# Fitting a minibinder to YtxJ

Our target is YtxJ, a bacillithiol system protein from Bacillales. The site on it consists mostly of loops, with some helix and a little strand.

Target sequence: MKKIHSIDQFKELASSEESFFFLKHSLTCPISAAAYQEFEGFVNNGNAKGYYLAVQDSRELSSHIAETFNVRHESPQAFFIQNGKPVWHASHSKISEESLQSQL

Starting minibinder, 75 residues: SNMTLPELIRLLERAIRIYVTARSIMLGRLEALGDDQSEEARELRANIQEDMRINERNFKEDVAEIFQGMREVLQ

The predicted pose of the binder on its target:
């Protein structure tokens, strides 16, 4: 699972990957730490490509995603992105290996 | 996907437990920082407080959604 930092990296992913999962992770939130482990486990099982940002490290990218997708910022917050568009999102306790798997 | 009343009750219990546990941890971290005036402590305090505000908003919305589901089942 790969960390990204910049808007340019995200735009490259959205244009080069047909579909992928993306996680907004907060370094200071216990709920986000649990969601990160769920997300990492799901991605490591090899069923899908997954990427994440840490909000504290990538505030501009975090804001860009909220504005571009018109989805209010949460952390943790997961997206399933197809052809550059958010087809599913979930936040907090709704992020689990089960909910991620159900998108496939 | 219609949820049953027992499923909605379990969802509410989980939401409360997760929120209360996370809030307790974050409040403990704020208390341990105390009035430390270092830039590191000020930034950490601000990040924790922001996360707490977002978590509370999300929790209130989750609870409202669960209660609405319960009302629909009980009609």

One part of the site holds target loop residues S26, T28 and C29, along with helical P30, I31, Q56 and R59. Another holds loop residues R72 through S75, H92 and K94, and strand residue S91. The binder's first helix rests mainly on target P30 and I31, while its second makes largely polar contacts across the site.

All structures and binding effects here are computed, and none is measured. Each step changes the best design so far, called the reference, and is judged against it.

## Step 1: R29M

Could you say whether R29M is favourable for binding?

Result: No, it is predicted to be strongly unfavourable. Binder R29, in the first helix, hydrogen bonds to the backbone of target T28. Methionine cannot donate that bond, but the variant has no reliable pose, so the cause is uncertain. We keep the starting design.

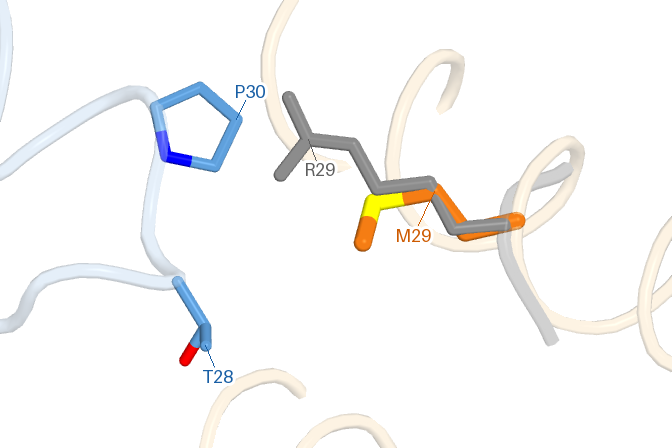
R29M near target T28 and P30, with the old side chain gray, the new one orange and target residues blue. These views use one predicted model apiece and draw its polar contacts as dashes; only those that persist from model to model count as bonds in the text.

## Step 2: R14V

What happens to binding in the R14V variant?

Result: Predicted binding goes down sharply. Binder R14 reaches from the first helix to hydrogen bond with the backbone of target S93. Valine is short, nonpolar and less suited to helices, which may be why the variant cannot be placed with confidence. R14 stays.

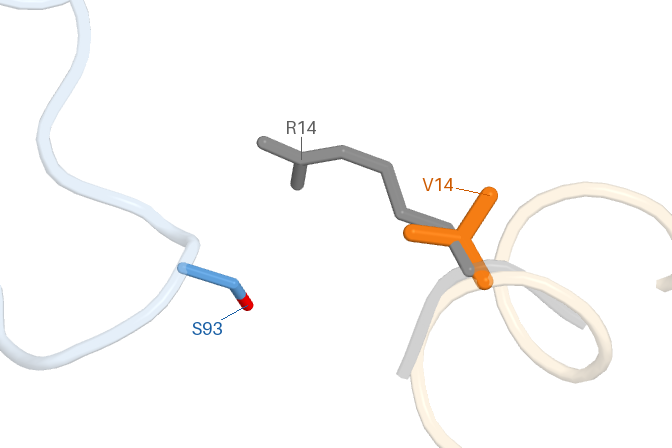
R14V beside target S93, laid onto the reference pose.

## Step 3: D51P

Does D51P strengthen or weaken the complex?

Result: It weakens the modelled complex, and the pose becomes uncertain. Binder D51, in the second helix, hydrogen bonds to target S26, T28 and the backbone of C29, and also rests against C29. Proline removes the carboxylate that suits this loop and may kink the helix. D51 stays.

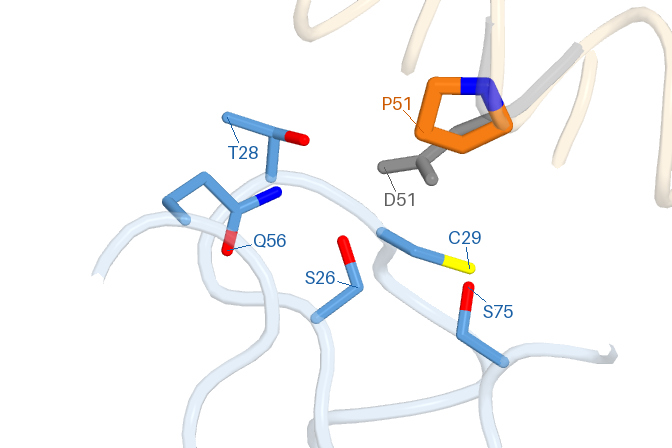
D51P on the reference pose, with target S26, T28, C29, Q56 and S75.

## Step 4: A22E+N55S

Is it fair to say that A22E+N55S outperforms the reference?

Result: No, it is predicted to underperform badly, with no dependable pose. Binder A22 sits against target P30 and I31, while binder N55 touches I31 and hydrogen bonds to target H92. Glutamate may force a charge onto a nonpolar patch, and serine may be too short for its partners. We cannot separate the effects, and neither substitution is kept.

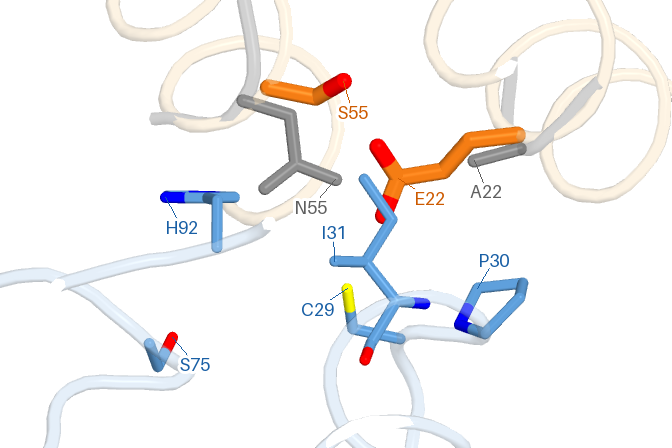
A22E+N55S on the reference pose, with target C29, P30, I31, S75 and H92.

## Step 5: E39K+I54Q

Can you tell me whether binding gets better or worse with E39K+I54Q?

Result: Much worse, by prediction. In the second helix, binder E39 has no lasting target contact, while I54 lies against target E74. Either the charge reversal or the loss of a nonpolar side chain could matter, and no trustworthy pose tells us which. Both are dropped.

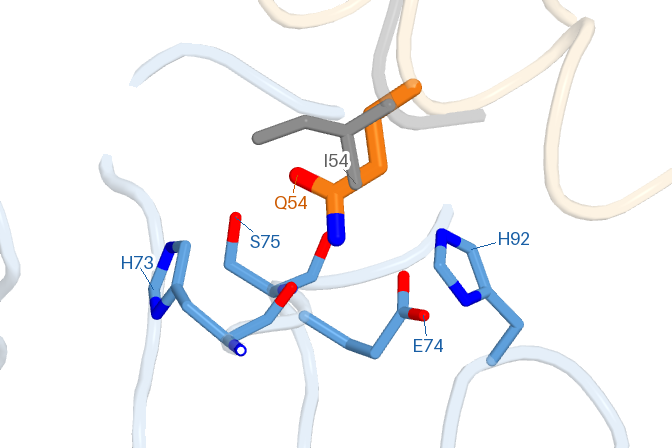
I54Q on the reference pose, with target H73, E74, S75 and H92.

## Step 6: I18Y+D51R

Does binding rise after I18Y+D51R?

Result: No, computed binding falls steeply, and the binder's placement is unresolved. Binder I18 nestles against target I31 and S93, where tyrosine may be too bulky. Arginine at binder position 51 replaces a compact hydrogen bond acceptor with a long, positive donor. Either could be responsible, and the reference stands.

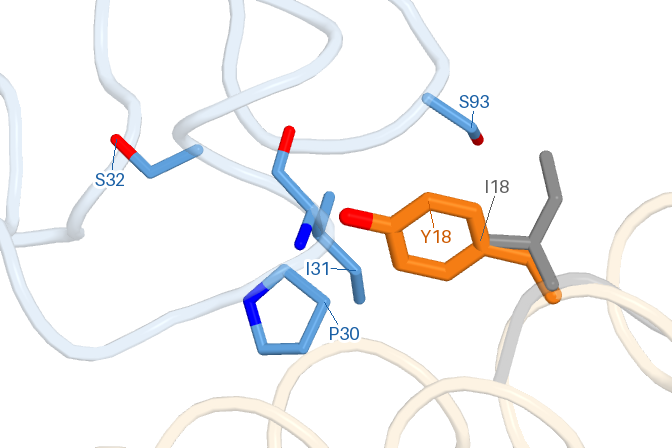
I18Y on the reference pose, with target P30, I31, S32 and S93.

## Step 7: E13R+R29M

Would you call E13R+R29M a favourable change?

Result: Yes, it is predicted to be favourable, and it becomes the reference. Binder position 13, in the first helix, has no steady target contact before or after. M29 only grazes target T28, without the old hydrogen bond. Since R29M alone fares far worse, E13R makes the difference in this pairing, though the contacts do not explain how.

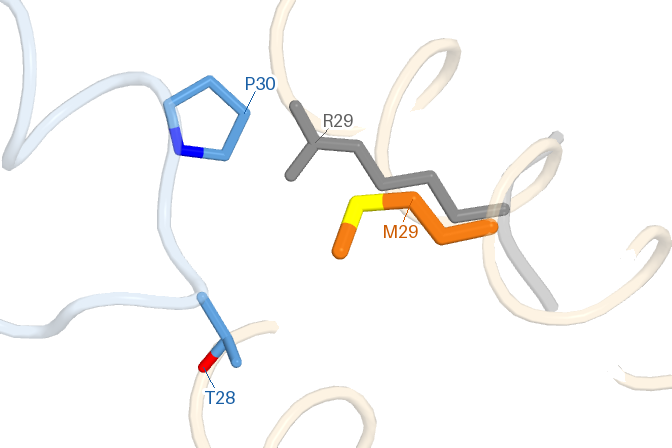
R29M with target T28 and P30.

## Step 8: N47D

What does N47D do to binding?

Result: Predicted binding goes up. In the reference, binder N47 on the second helix leans on target Q56 and hydrogen bonds to target R59. Aspartate keeps the Q56 contact, adds one with target T28 and forms a salt bridge with R59. The gain plausibly comes from meeting a positive charge with a negative one while barely changing shape. D47 is carried forward.

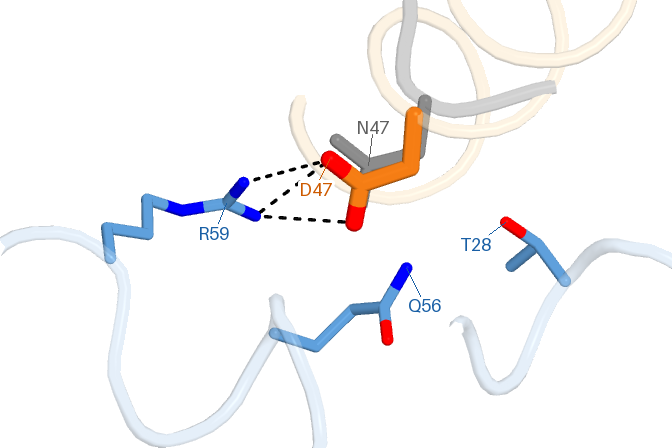
N47D with target T28, Q56 and R59.

## Step 9: D47H

Is the complex stronger or weaker with D47H?

Result: It is computed to be far weaker. Histidine is larger and usually neutral, so it presumably cannot replace the salt bridge to target R59 and may fit poorly beside target T28 and Q56. No convincing pose emerges, and D47 stays.

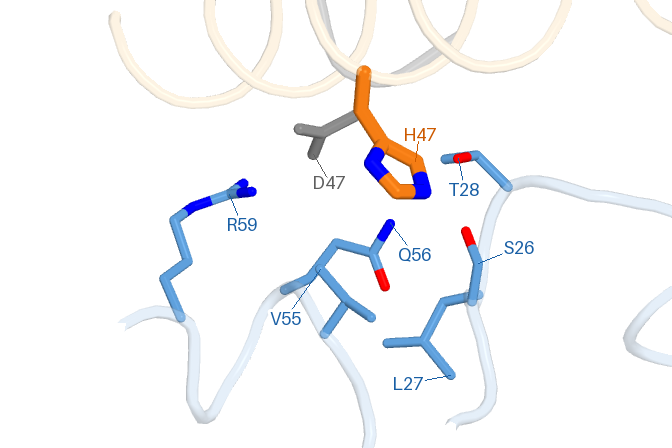
D47H on the reference pose, with target residues including T28, Q56 and R59.

## Step 10: L44F+D47M

Is it true that L44F+D47M outperforms the reference?

Result: No, its predicted binding is far poorer and its pose doubtful. Binder L44, in the second helix, only brushes target T28, and phenylalanine adds bulk there. Methionine removes the charge that pairs with target R59. That loss is a plausible cause, but L44F may contribute. We keep neither.

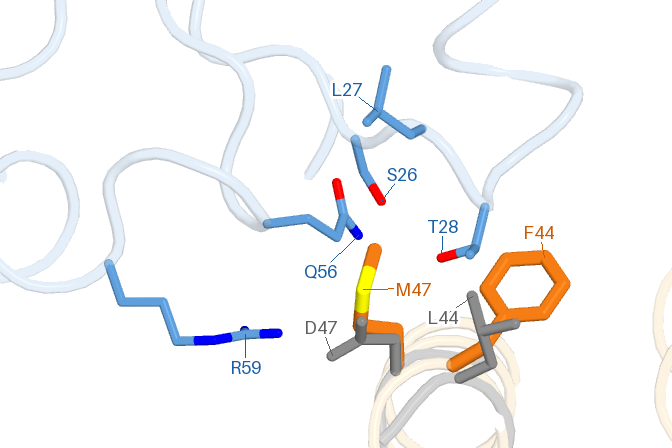
L44F+D47M on the reference pose, with target S26, L27, T28, Q56 and R59.

## Step 11: D47Q+R57K

Do you expect better or worse binding from D47Q+R57K?

Result: The prediction is much worse, with no settled pose. Binder R57, in the second helix, lies against target R72 despite their like charges, hydrogen bonds to the backbone of target H73 and forms a salt bridge with target E74. Lysine lacks arginine's broad, flat tip, and glutamine at binder position 47 lacks a charge. Both regions may suffer, and the pair is discarded.

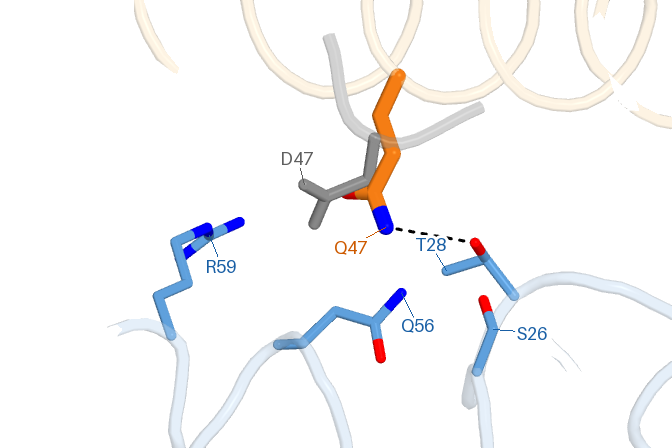
D47Q with target S26, T28, Q56 and R59.

## Step 12: D47R+N58H

Will binding rise after D47R+N58H?

Result: No, it is expected to fall a long way. Arginine at binder position 47 would face the like charge of target R59. Binder N58, further along that helix, rests on target H92, where a ring might crowd the fit. Without a reliable pose, both explanations remain inferences. The reference is unchanged.

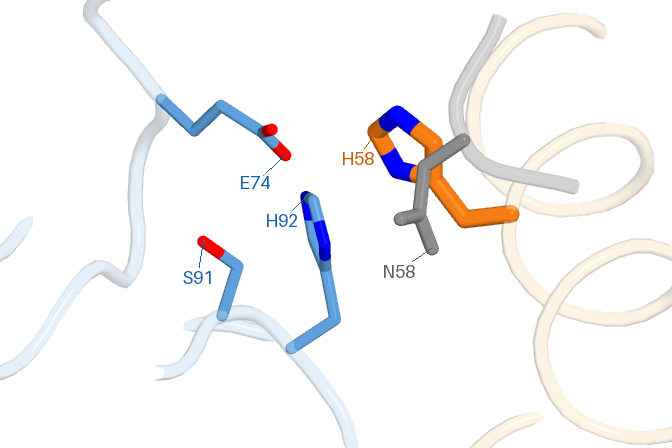
N58H with target E74, S91 and H92.

## Step 13: N55Y+R57K

Could you say whether N55Y+R57K favours binding?

Result: No, the predicted effect is strongly unfavourable. Binder N55 now only skims target C29, I31, S75 and H92, and tyrosine gains a hydrogen bond to the S75 backbone. However, K57 holds none of arginine's contacts, and binder D47 and I48 both lose their packing against target T28. These losses seem to outweigh the new bond, so neither substitution is kept.

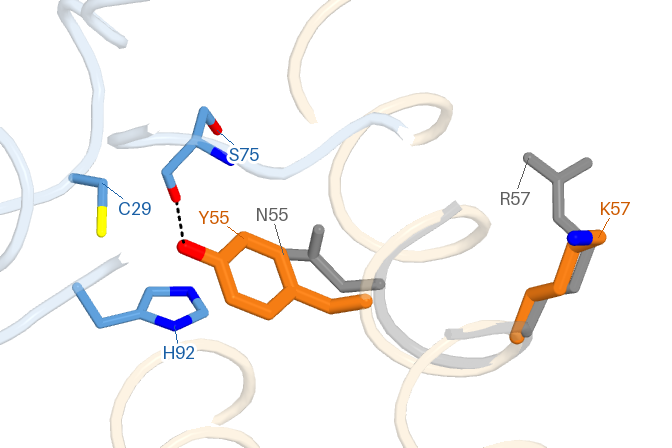
N55Y+R57K with target C29, S75 and H92, the old binder laid onto the new pose.

## Step 14: E43Q

What becomes of binding with E43Q?

Result: Modelled binding goes up. Binder E43, in the second helix, has no persistent target contact, whereas glutamine settles against target R59. You might expect glutamate to suit an arginine better, but binder D47 already pairs with R59, and a neutral neighbour may fit without crowding negative charges together. Q43 joins the reference.

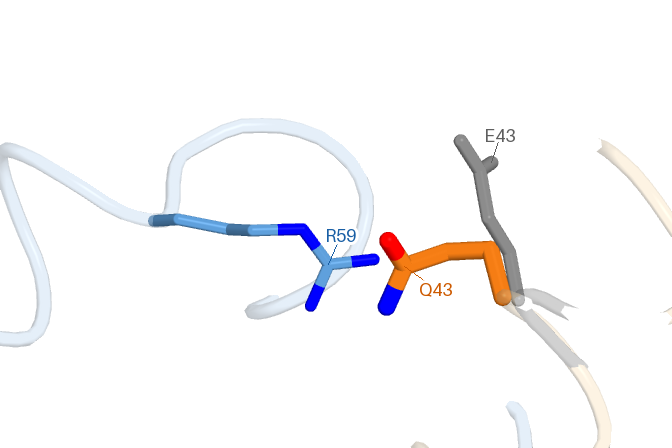
E43Q beside target R59.

## Step 15: R57Y

Does R57Y strengthen the complex or weaken it?

Result: It greatly weakens the predicted complex. Tyrosine still lies against target R72 and removes the like-charge pairing, but it loses the hydrogen bond to target H73 and the salt bridge to target E74. This single substitution suggests that packing alone is not enough here. R57 stays.

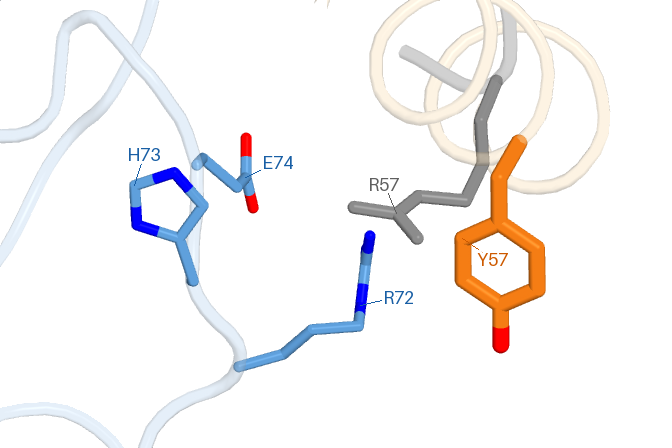
R57Y with target R72, H73 and E74.

## Step 16: P6E

Can we say that P6E outperforms the reference?

Result: No, predicted binding is about on par. Neither proline nor glutamate at binder position 6, early in the first helix, holds a steady contact with the target, which probably explains why so little changes. We keep P6.

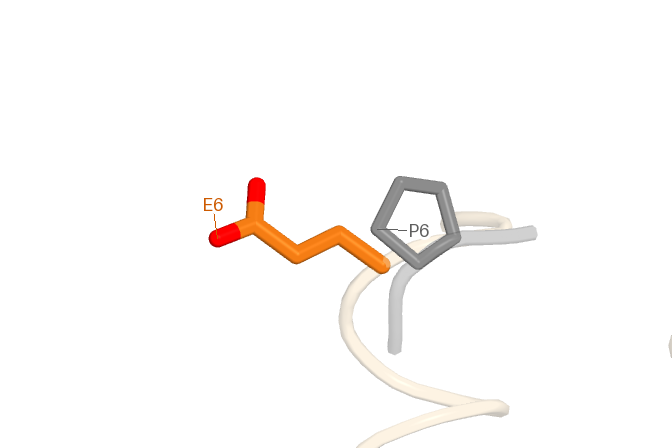
P6E, with no target residue close enough to draw.

## Step 17: D47E

Can you tell me whether D47E makes binding worse or better?

Result: Far worse, as computed, with no secure pose. Glutamate keeps the negative charge but is one carbon longer. Binder D47 fits against target T28 and Q56 while pairing with R59, so we may infer that length matters as well as charge. D47 stays.

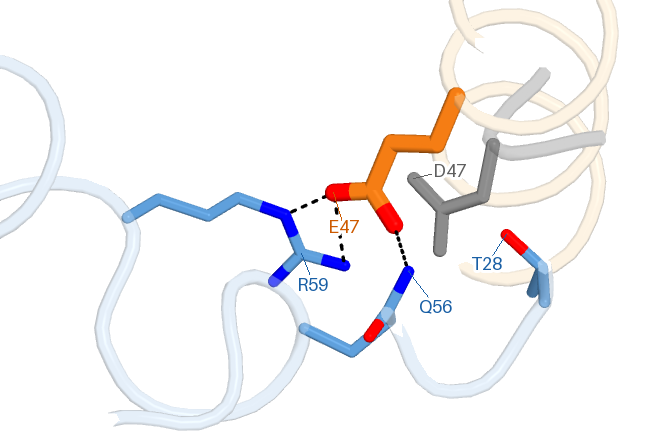
D47E with target T28, Q56 and R59.

## The final design: E13R+R29M+E43Q+N47D

The best design is the reference set in step 14. Its predicted binding is far better than that of the starting design, and its interface is modelled with confidence.

Final sequence: SNMTLPELIRLLRRAIRIYVTARSIMLGMLEALGDDQSEEARQLRADIQEDMRINERNFKEDVAEIFQGMREVLQ

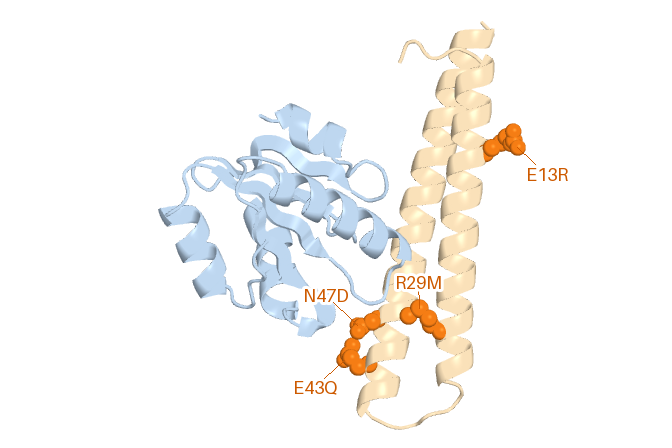
The final complex, with the target pale blue, the binder pale orange and the side chains changed by E13R+R29M+E43Q+N47D as orange spheres.

## What does YtxJ want from a binder?

The predictions favour nonpolar contacts from the first helix: binder I18, A22, I25 and M26 cover target P30 and I31, and binder M29 meets target T28. That methionine fares well only alongside R13, for reasons the contacts leave open.

On the second helix, they favour closely matched polar side chains. Binder position 47 wants a short, negative aspartate for target R59, with a neutral glutamine nearby at 43. Position 57 wants arginine for target H73 and E74. Binder D51 supplies hydrogen bonds to target S26 and T28, while binder I48, N58 and E61 meet target T28, H92 and R72, respectively.

The predictions argue against glutamate or histidine at binder position 47, tyrosine at 57, proline at 51 and valine at 14. Other replacements of D47, lysine at 57 and larger side chains at 18 or 22 also fare poorly, though only tested in pairs. Where this target offers a charged partner, the favoured side chain appears to match it in reach and shape as well as charge.